# Reshaping a nanobody against a bacterial MIP18 family-like protein

The target was a bacterial protein containing a MIP18 family-like domain, and the binder was a 119-residue nanobody. All structures and binding outcomes described here came from computation, not from measurement.

Target sequence: MNEKLIGAVLEKLREVMDPETGVDVVRMRLIENLVCDEDGDISYTFRPSSPLCPIAVPLAMEIIQAVSDVPGVNRQHMQVVDYVQADQLNALLKTILQS

Starting nanobody sequence: ELQLVESGGGLVQAGGSLTVSCAASGFTGIVLLEGWSRQAPGKERELVAAIDLFGVTAYADTVKGRFTISRDNAKNTLYLQMNSLKPEDTAMYYCAKYVFSGGRTRYYWGQGTQVTVSG

Structure prediction before any mutation:
Amino acid sequence: MNEKLIGAVLEKLREVMDPETGVDVVRMRLIENLVCDEDGDISYTFRPSSPLCPIAVPLAMEIIQAVSDVPGVNRQHMQVVDYVQADQLNALLKTILQS
Amino acid sequence: ELQLVESGGGLVQAGGSLTVSCAASGFTGIVLLEGWSRQAPGKERELVAAIDLFGVTAYADTVKGRFTISRDNAKNTLYLQMNSLKPEDTAMYYCAKYVFSGGRTRYYWGQGTQVTVSG
Repeated sequence: MNEKLIGAVLEKLREVMDPETGVDVVRMRLIENLVCDEDGDISYTFRPSSPLCPIAVPLAMEIIQAVSDVPGVNRQHMQVVDYVQADQLNALLKTILQS
Repeated sequence: ELQLVESGGGLVQAGGSLTVSCAASGFTGIVLLEGWSRQAPGKERELVAAIDLFGVTAYADTVKGRFTISRDNAKNTLYLQMNSLKPEDTAMYYCAKYVFSGGRTRYYWGQGTQVTVSG
């Protein structure tokens, strides 16, 4: 069950492209530590390609929307790391994902 | 609904300067990223400059050191200061905003303002 949902999430995320490289976020290894419980609650780490990535906020939001569109996903938690504004972005995501 | 209106375009000689502006109205939500793109005839639209909600900026390599993006939140206006202009900067310049509102993200584009640099 959890493995199938993780697989579906990864397949969906292959549709999300980094606009600077034209390569999907999965191949670029921007998604780490993807785990899912039996209720469909999913957690993962987003690591932008550089600490100063100018598209980190839009890309994070595209990833979030892609994950939420996968049938069976209930809640999601993204932890942003290695980004110059990681703390502010994580605080913003906590607010918008709880609604 | 968010509306974006660009202004300030025109004809300028090479080496000159020009400021283009983008006035926003009808906004509700969070602006995640805003910026300028340009499109020359027969070419694809390209990102010129962007600034996110945290103030992190990005510039195309072709404009670094010559162009500066800024915003005035009191006037709800985004600016692009263009210095040391070259004929290859000739393009339609578009303002864009990436917005989170109502649980979804959306891109909004203005109609563009023409910048023409003659040699």

Residues are numbered sequentially along each chain, not by an antibody scheme. The site on the target was largely helical, with one stretch running from Pro54 to Asp69 and another from Gln88 to Ile96. Loop residues, including Tyr83, Val84 and Gln85, completed it.

The starting nanobody used all three of its binding loops. In CDR1, Leu32 rested on the target's Val57 and Met61. In CDR2, Asp52 hydrogen-bonded to target Tyr83, and in CDR3, Arg104 formed a salt bridge with target Asp69. Each step altered the best design so far, called the parent sequence, and only improvements were carried forward.

## 1. Leucine 33 to tyrosine

The binder bearing leucine 33 to tyrosine, in CDR1, was predicted to perform like the parent sequence. Leucine had rested against the target's Pro58, and tyrosine did the same. The larger ring and its hydroxyl found no additional partner, and Leu33 stayed.

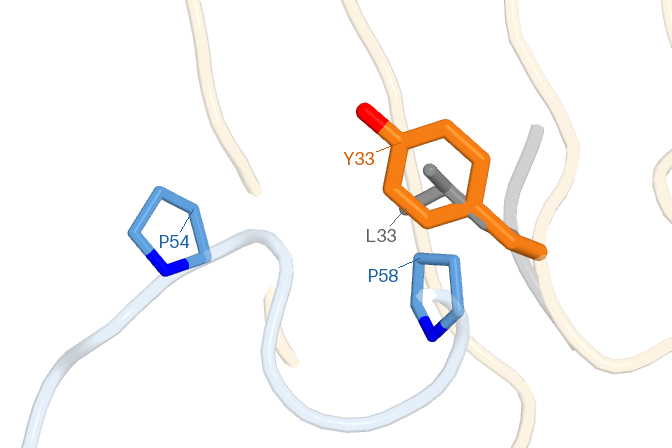
Leucine 33 to tyrosine beside target Pro54 and Pro58, with the old side chain in gray, the new one in orange and target residues in blue. Only one of the repeated predictions is pictured each time, with dashes for its possible hydrogen bonds; the text goes by what most predictions agree on, which may be fewer bonds.

## 2. Tyrosine 98 to aspartate and threonine 105 to arginine

Changing tyrosine 98 to aspartate and threonine 105 to arginine, both in CDR3, favored complex formation in the model. Position 98 touched target Pro58 before and after. Thr105 had lain against target Met61 and Gln65, hydrogen-bonding to the latter. Arg105 instead leaned on the target's Pro58, made a backbone hydrogen bond with Gln65 and formed a salt bridge with Glu62.

A long, positive side chain suits an acidic neighbor, although this step could not divide the credit between the substitutions. Other contacts moved too: binder Ile30 reached target Ile96, for example, while binder Leu53 eased away from target Val57. Both substitutions were kept.

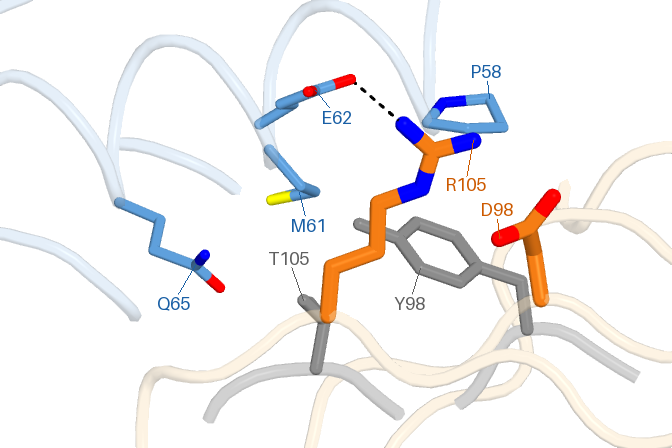
Tyrosine 98 to aspartate and threonine 105 to arginine, with target Pro58, Met61, Glu62 and Gln65.

## 3. Phenylalanine 54 to glutamine

Checked in silico, phenylalanine 54 to glutamine looked like a major downgrade. This CDR2 ring had nestled among the target's Val57, Gln85, Gln88 and Leu89, and without it the binder could not be placed reliably. A flexible, polar amide was probably a poor replacement for a broad hydrophobic face. Phe54 remained.

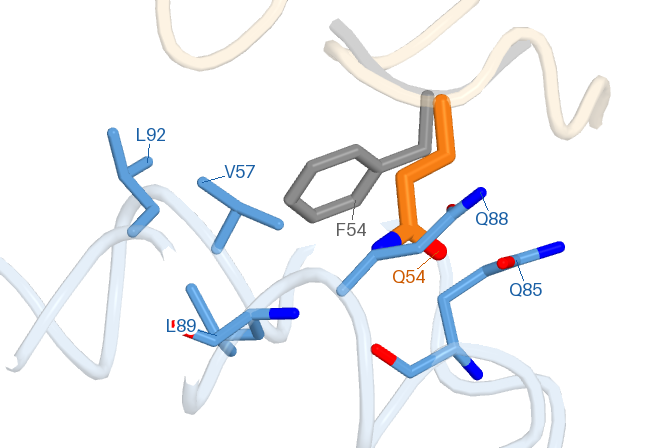
Phenylalanine 54 to glutamine, laid onto the parent's pose, among target Val57, Gln85, Gln88, Leu89 and Leu92.

## 4. Leucine 53 to isoleucine

With the parent sequence as the baseline, leucine 53 to isoleucine raised predicted affinity. The CDR2 leucine had only grazed the target's Val57 and Leu92, whereas isoleucine settled against Val57. The two side chains are the same size but branch at different points, so the gain may have come from a better local fit. Ile53 joined the parent sequence.

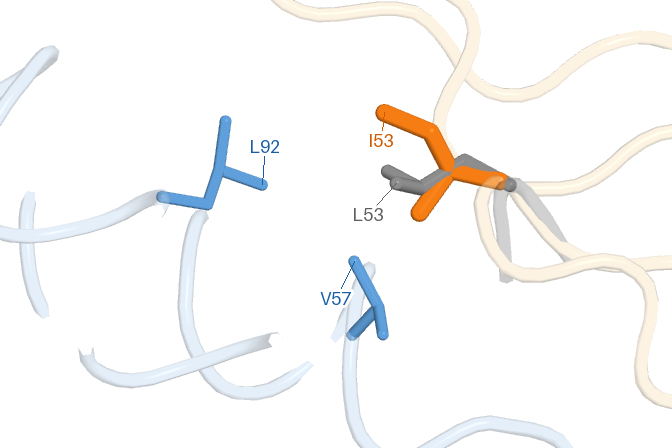
Leucine 53 to isoleucine next to target Val57 and Leu92.

## 5. Isoleucine 30 to tyrosine and phenylalanine 54 to histidine

Introducing isoleucine 30 to tyrosine and phenylalanine 54 to histidine sharply lowered computed affinity. Ile30, in CDR1, had touched target Ile96, and Phe54 had covered the patch around target Val57 and Leu89. The variant gave no trustworthy binding arrangement.

Histidine is aromatic but smaller and more polar than phenylalanine, so it may have shared glutamine's problem in step 3. The bulkier Tyr30 could also have contributed. Neither was kept.

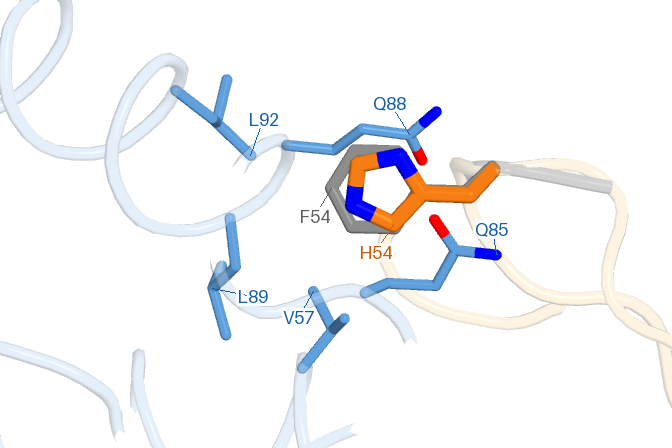
Phenylalanine 54 to histidine, overlaid on the parent's pose, with target Val57, Gln85, Gln88, Leu89 and Leu92.

## 6. Leucine 33 to tyrosine

The binder bearing leucine 33 to tyrosine underperformed the updated parent sequence in the prediction. This time tyrosine gave up the contact with target Pro58 and found no stable replacement. Binder Leu32 also left that proline, binder Val56 left target Gln85, and binder Ile53 traded target Val57 for Leu92.

The same substitution had been neutral in step 1, which suggests that the intervening changes had left the interface less able to accommodate a ring here. Leu33 was retained.

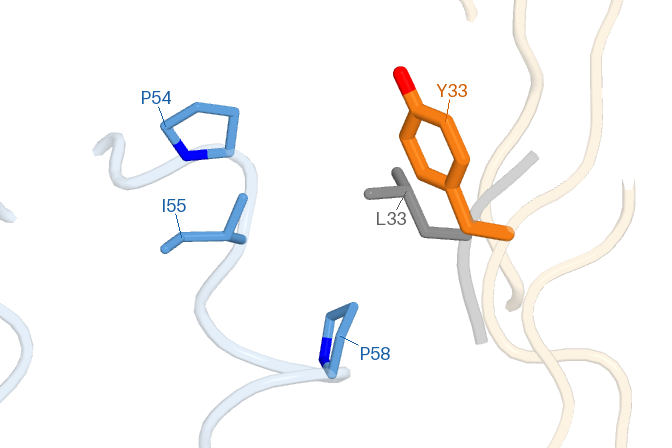
Leucine 33 to tyrosine near target Pro54, Ile55 and Pro58.

## 7. Arginine 105 to threonine

Returning arginine 105 to threonine was predicted to disfavor complex formation. The salt bridge to target Glu62 disappeared, along with the packing on Pro58 and the backbone hydrogen bond to Gln65. The short threonine merely brushed target Met61 and Gln65, and binder Ile30 lost target Ile96.

Because Asp98 stayed in the binder, this step isolated position 105 and showed that arginine contributed in its own right, probably through reach and charge. Arg105 stayed.

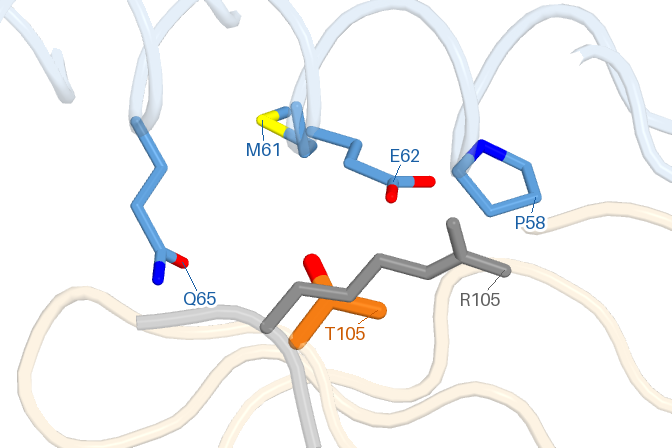
Arginine 105 to threonine facing target Pro58, Met61, Glu62 and Gln65.

## 8. Alanine 58 to lysine

In silico, alanine 58 to lysine looked like an upgrade. The small CDR2 alanine had touched only the target's Pro54. Lysine kept that contact, added target Cys53 and formed a salt bridge with Glu20 in a target loop. Its hydrocarbon stem could lie along a nonpolar surface while its charged tip met the acid.

Binder Leu33 also gained target Pro54 and Ile55, and binder Asp52 gained the same proline, although binder Ile53 slipped off target Val57. Lys58 was carried forward.

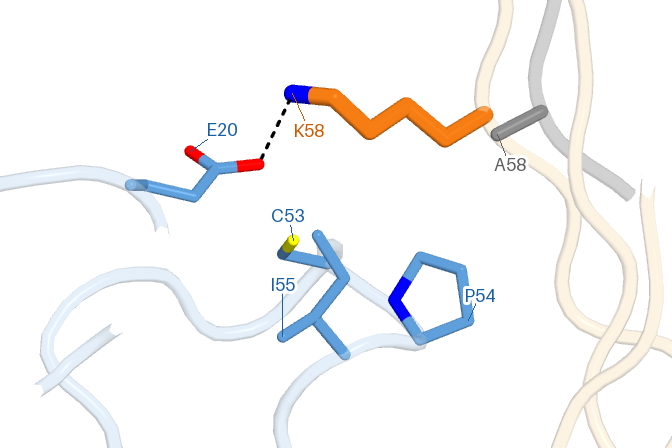
Alanine 58 to lysine with target Glu20, Cys53, Pro54 and Ile55.

## 9. Valine 56 to tryptophan

Relative to the parent sequence, valine 56 to tryptophan greatly lowered modelled affinity. The CDR2 valine had fitted against the target's Pro54, Val84 and Gln85, but tryptophan held on to Pro54 alone. The binder shifted, its Leu33 and Asp52 came off that proline, and the hydrogen bond from Asp52 to target Tyr83 broke. The double ring was probably too large for the space, and Val56 remained.

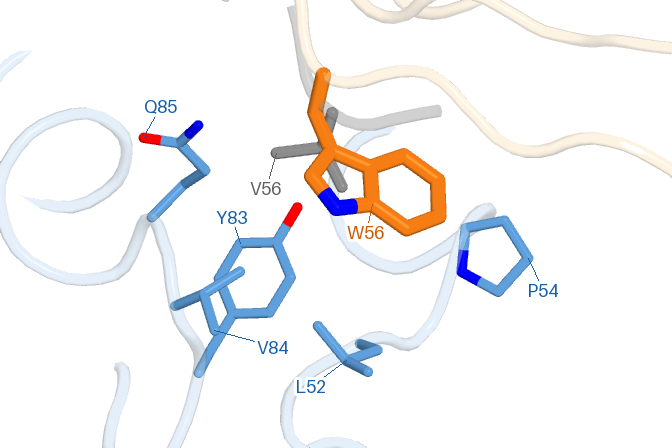
Valine 56 to tryptophan beside target Leu52, Pro54, Tyr83, Val84 and Gln85.

## 10. Lysine 58 to glutamate and arginine 105 to threonine

Introducing lysine 58 to glutamate together with arginine 105 to threonine caused a large drop in predicted affinity. No dependable pose emerged. The pair removed the binder's partners for both target Glu20 and Glu62, and the new glutamate may also have repelled Glu20. That reading fitted steps 7 and 8, but glutamate was never tested alone. Both substitutions were discarded.

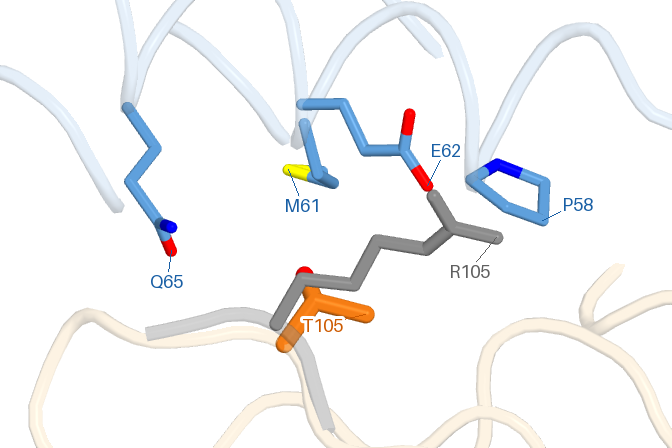
Arginine 105 to threonine, shown with target Pro58, Met61, Glu62 and Gln65.

## 11. Leucine 33 to methionine and isoleucine 53 to leucine

The binder bearing leucine 33 to methionine and isoleucine 53 to leucine was predicted to underperform the parent sequence. Leu33 had covered the target's Pro54, Ile55 and Pro58, while methionine only skimmed Pro54. Position 53 stayed at the fringe of target Val57 and Leu92 with either residue. Binder Asp52 lost its contacts with target Pro54, Val57 and Tyr83.

The contacts pointed toward position 33, though the pair alone could not establish that. The parent sequence was unchanged.

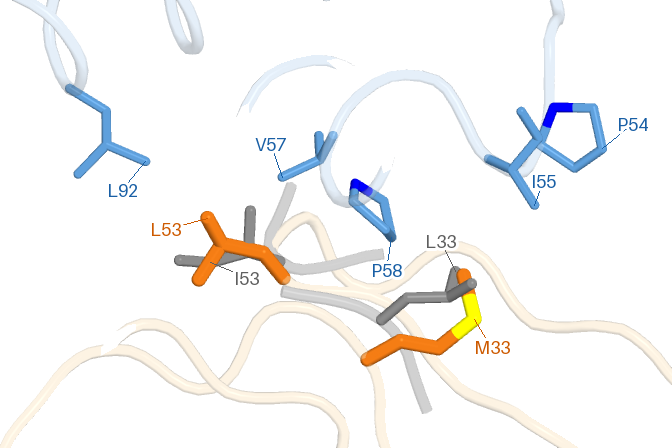
Leucine 33 to methionine and isoleucine 53 to leucine, with target Pro54, Ile55, Val57, Pro58 and Leu92.

## 12. Arginine 105 to threonine

Arginine 105 to threonine, now in a binder carrying Lys58, disfavored complex formation in the model. Threonine preserved the backbone hydrogen bond to target Gln65 but lost Pro58 and the Glu62 salt bridge, and binder Ile30 again parted from target Ile96. The added salt bridge at Lys58 had apparently not made this one redundant, so Arg105 was retained.

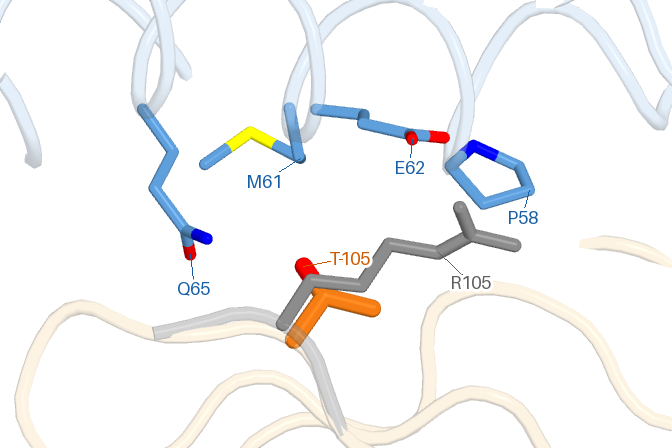
Arginine 105 to threonine alongside target Pro58, Met61, Glu62 and Gln65.

## 13. Valine 56 to histidine

Checked computationally, valine 56 to histidine looked like a downgrade. Histidine touched target Gln85 and hydrogen-bonded to it, but abandoned Pro54 and Val84. Binder Leu33 and Asp52 also lost target Pro54, and Leu33 lost target Ile55, although binder Ile53 regained target Val57.

A new hydrogen bond seemingly did not repay the lost packing. As with tryptophan, a ring appeared to fit less well than the compact valine, which stayed.

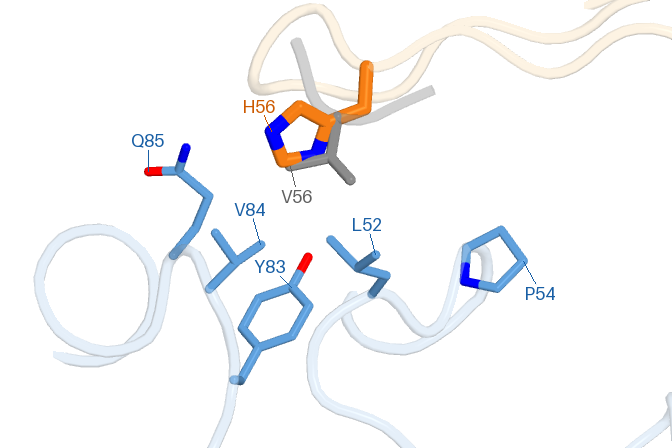
Valine 56 to histidine near target Leu52, Pro54, Tyr83, Val84 and Gln85.

## 14. Phenylalanine 100 to tyrosine

Against the parent sequence, phenylalanine 100 to tyrosine kept predicted affinity at about baseline. Both CDR3 rings lay on the target's Met61 and Ile96, suggesting that the shared ring did the work and the hydroxyl was simply tolerated. Binder Ile30 lost target Ile96 and binder Val56 lost target Gln85, with no clear net cost. Phe100 was kept.

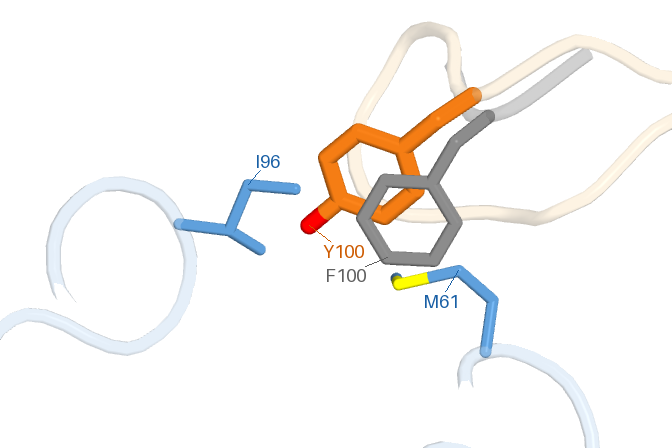
Phenylalanine 100 to tyrosine with target Met61 and Ile96.

## 15. Isoleucine 53 to leucine

Introducing isoleucine 53 to leucine on its own left computed affinity about the same. Leucine made fuller contact with target Val57, while binder Phe54 lost touch with target Leu92. Isoleucine's advantage in step 4 therefore seemed to depend on the surrounding sequence. The result also suggested that methionine, alone or in combination, was behind the loss in step 11. Ile53 stayed.

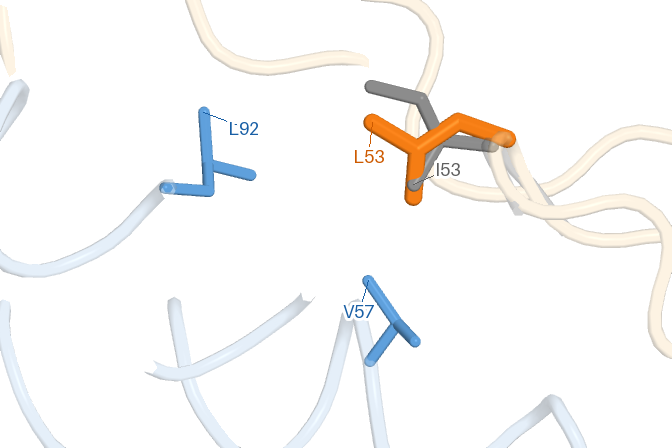
Isoleucine 53 to leucine beside target Val57 and Leu92.

## 16. Tyrosine 107 to arginine

The binder bearing tyrosine 107 to arginine, in CDR3, was predicted to outperform the parent sequence. Neither side chain made a consistent contact with the target, so the contacts did not explain the gain. Arg107 was carried forward.

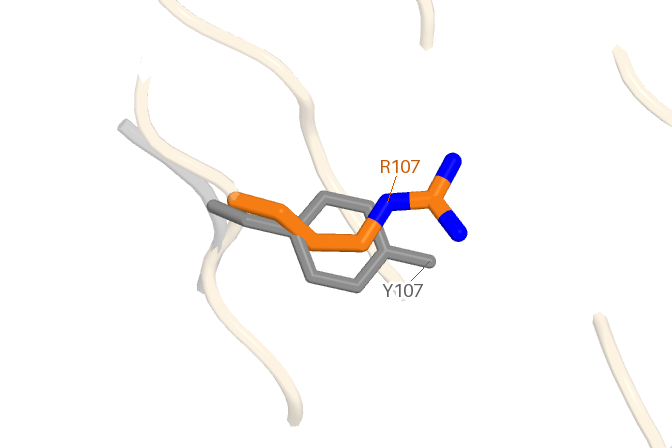
Tyrosine 107 to arginine, with no target residue close enough to be drawn.

## What this target wants from a binder

The design from step 16 was the best overall, with a confidently modelled interface and far better predicted binding than the starting nanobody. It carried five substitutions: leucine 53 to isoleucine, alanine 58 to lysine, tyrosine 98 to aspartate, threonine 105 to arginine and tyrosine 107 to arginine.

Final nanobody sequence: ELQLVESGGGLVQAGGSLTVSCAASGFTGIVLLEGWSRQAPGKERELVAAIDIFGVTKYADTVKGRFTISRDNAKNTLYLQMNSLKPEDTAMYYCAKDVFSGGRRRRYWGQGTQVTVSG

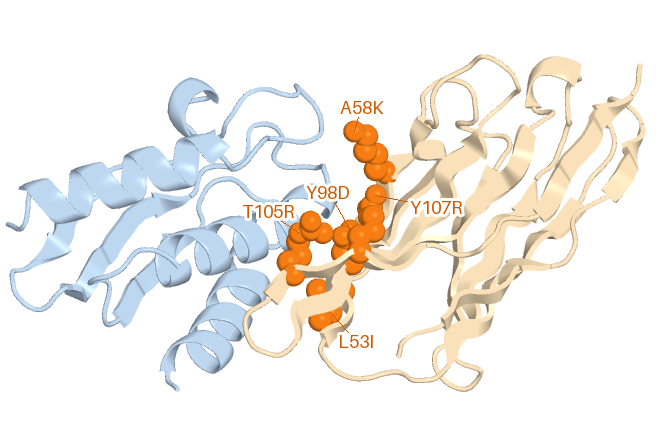
The whole final complex, with the target in pale blue, the binder in pale orange and the side chains that differ from the start as orange spheres.

The predictions favored a closely fitted hydrophobic center. That meant phenylalanine at binder position 54 against target Val57, Leu89 and Leu92, leucine at 33 over target Pro54, Ile55 and Pro58, and a compact valine at 56 beside target Val84. Position 100 accepted phenylalanine or tyrosine, and position 53 eventually accepted leucine or isoleucine.

Around that center, they favored long, positive side chains facing the target's acids: binder Lys58 with Glu20 and binder Arg105 with Glu62. Binder Arg104 paired similarly with target Asp69 but was never varied. The binder's Asp98 was never tested alone, and its Arg107 helped for reasons that remained unclear.

The predictions argued against polar replacements at binder position 54, larger rings at 56, tyrosine or probably methionine at 33 in the refined interface, and giving up the positive side chains at 58 and 105.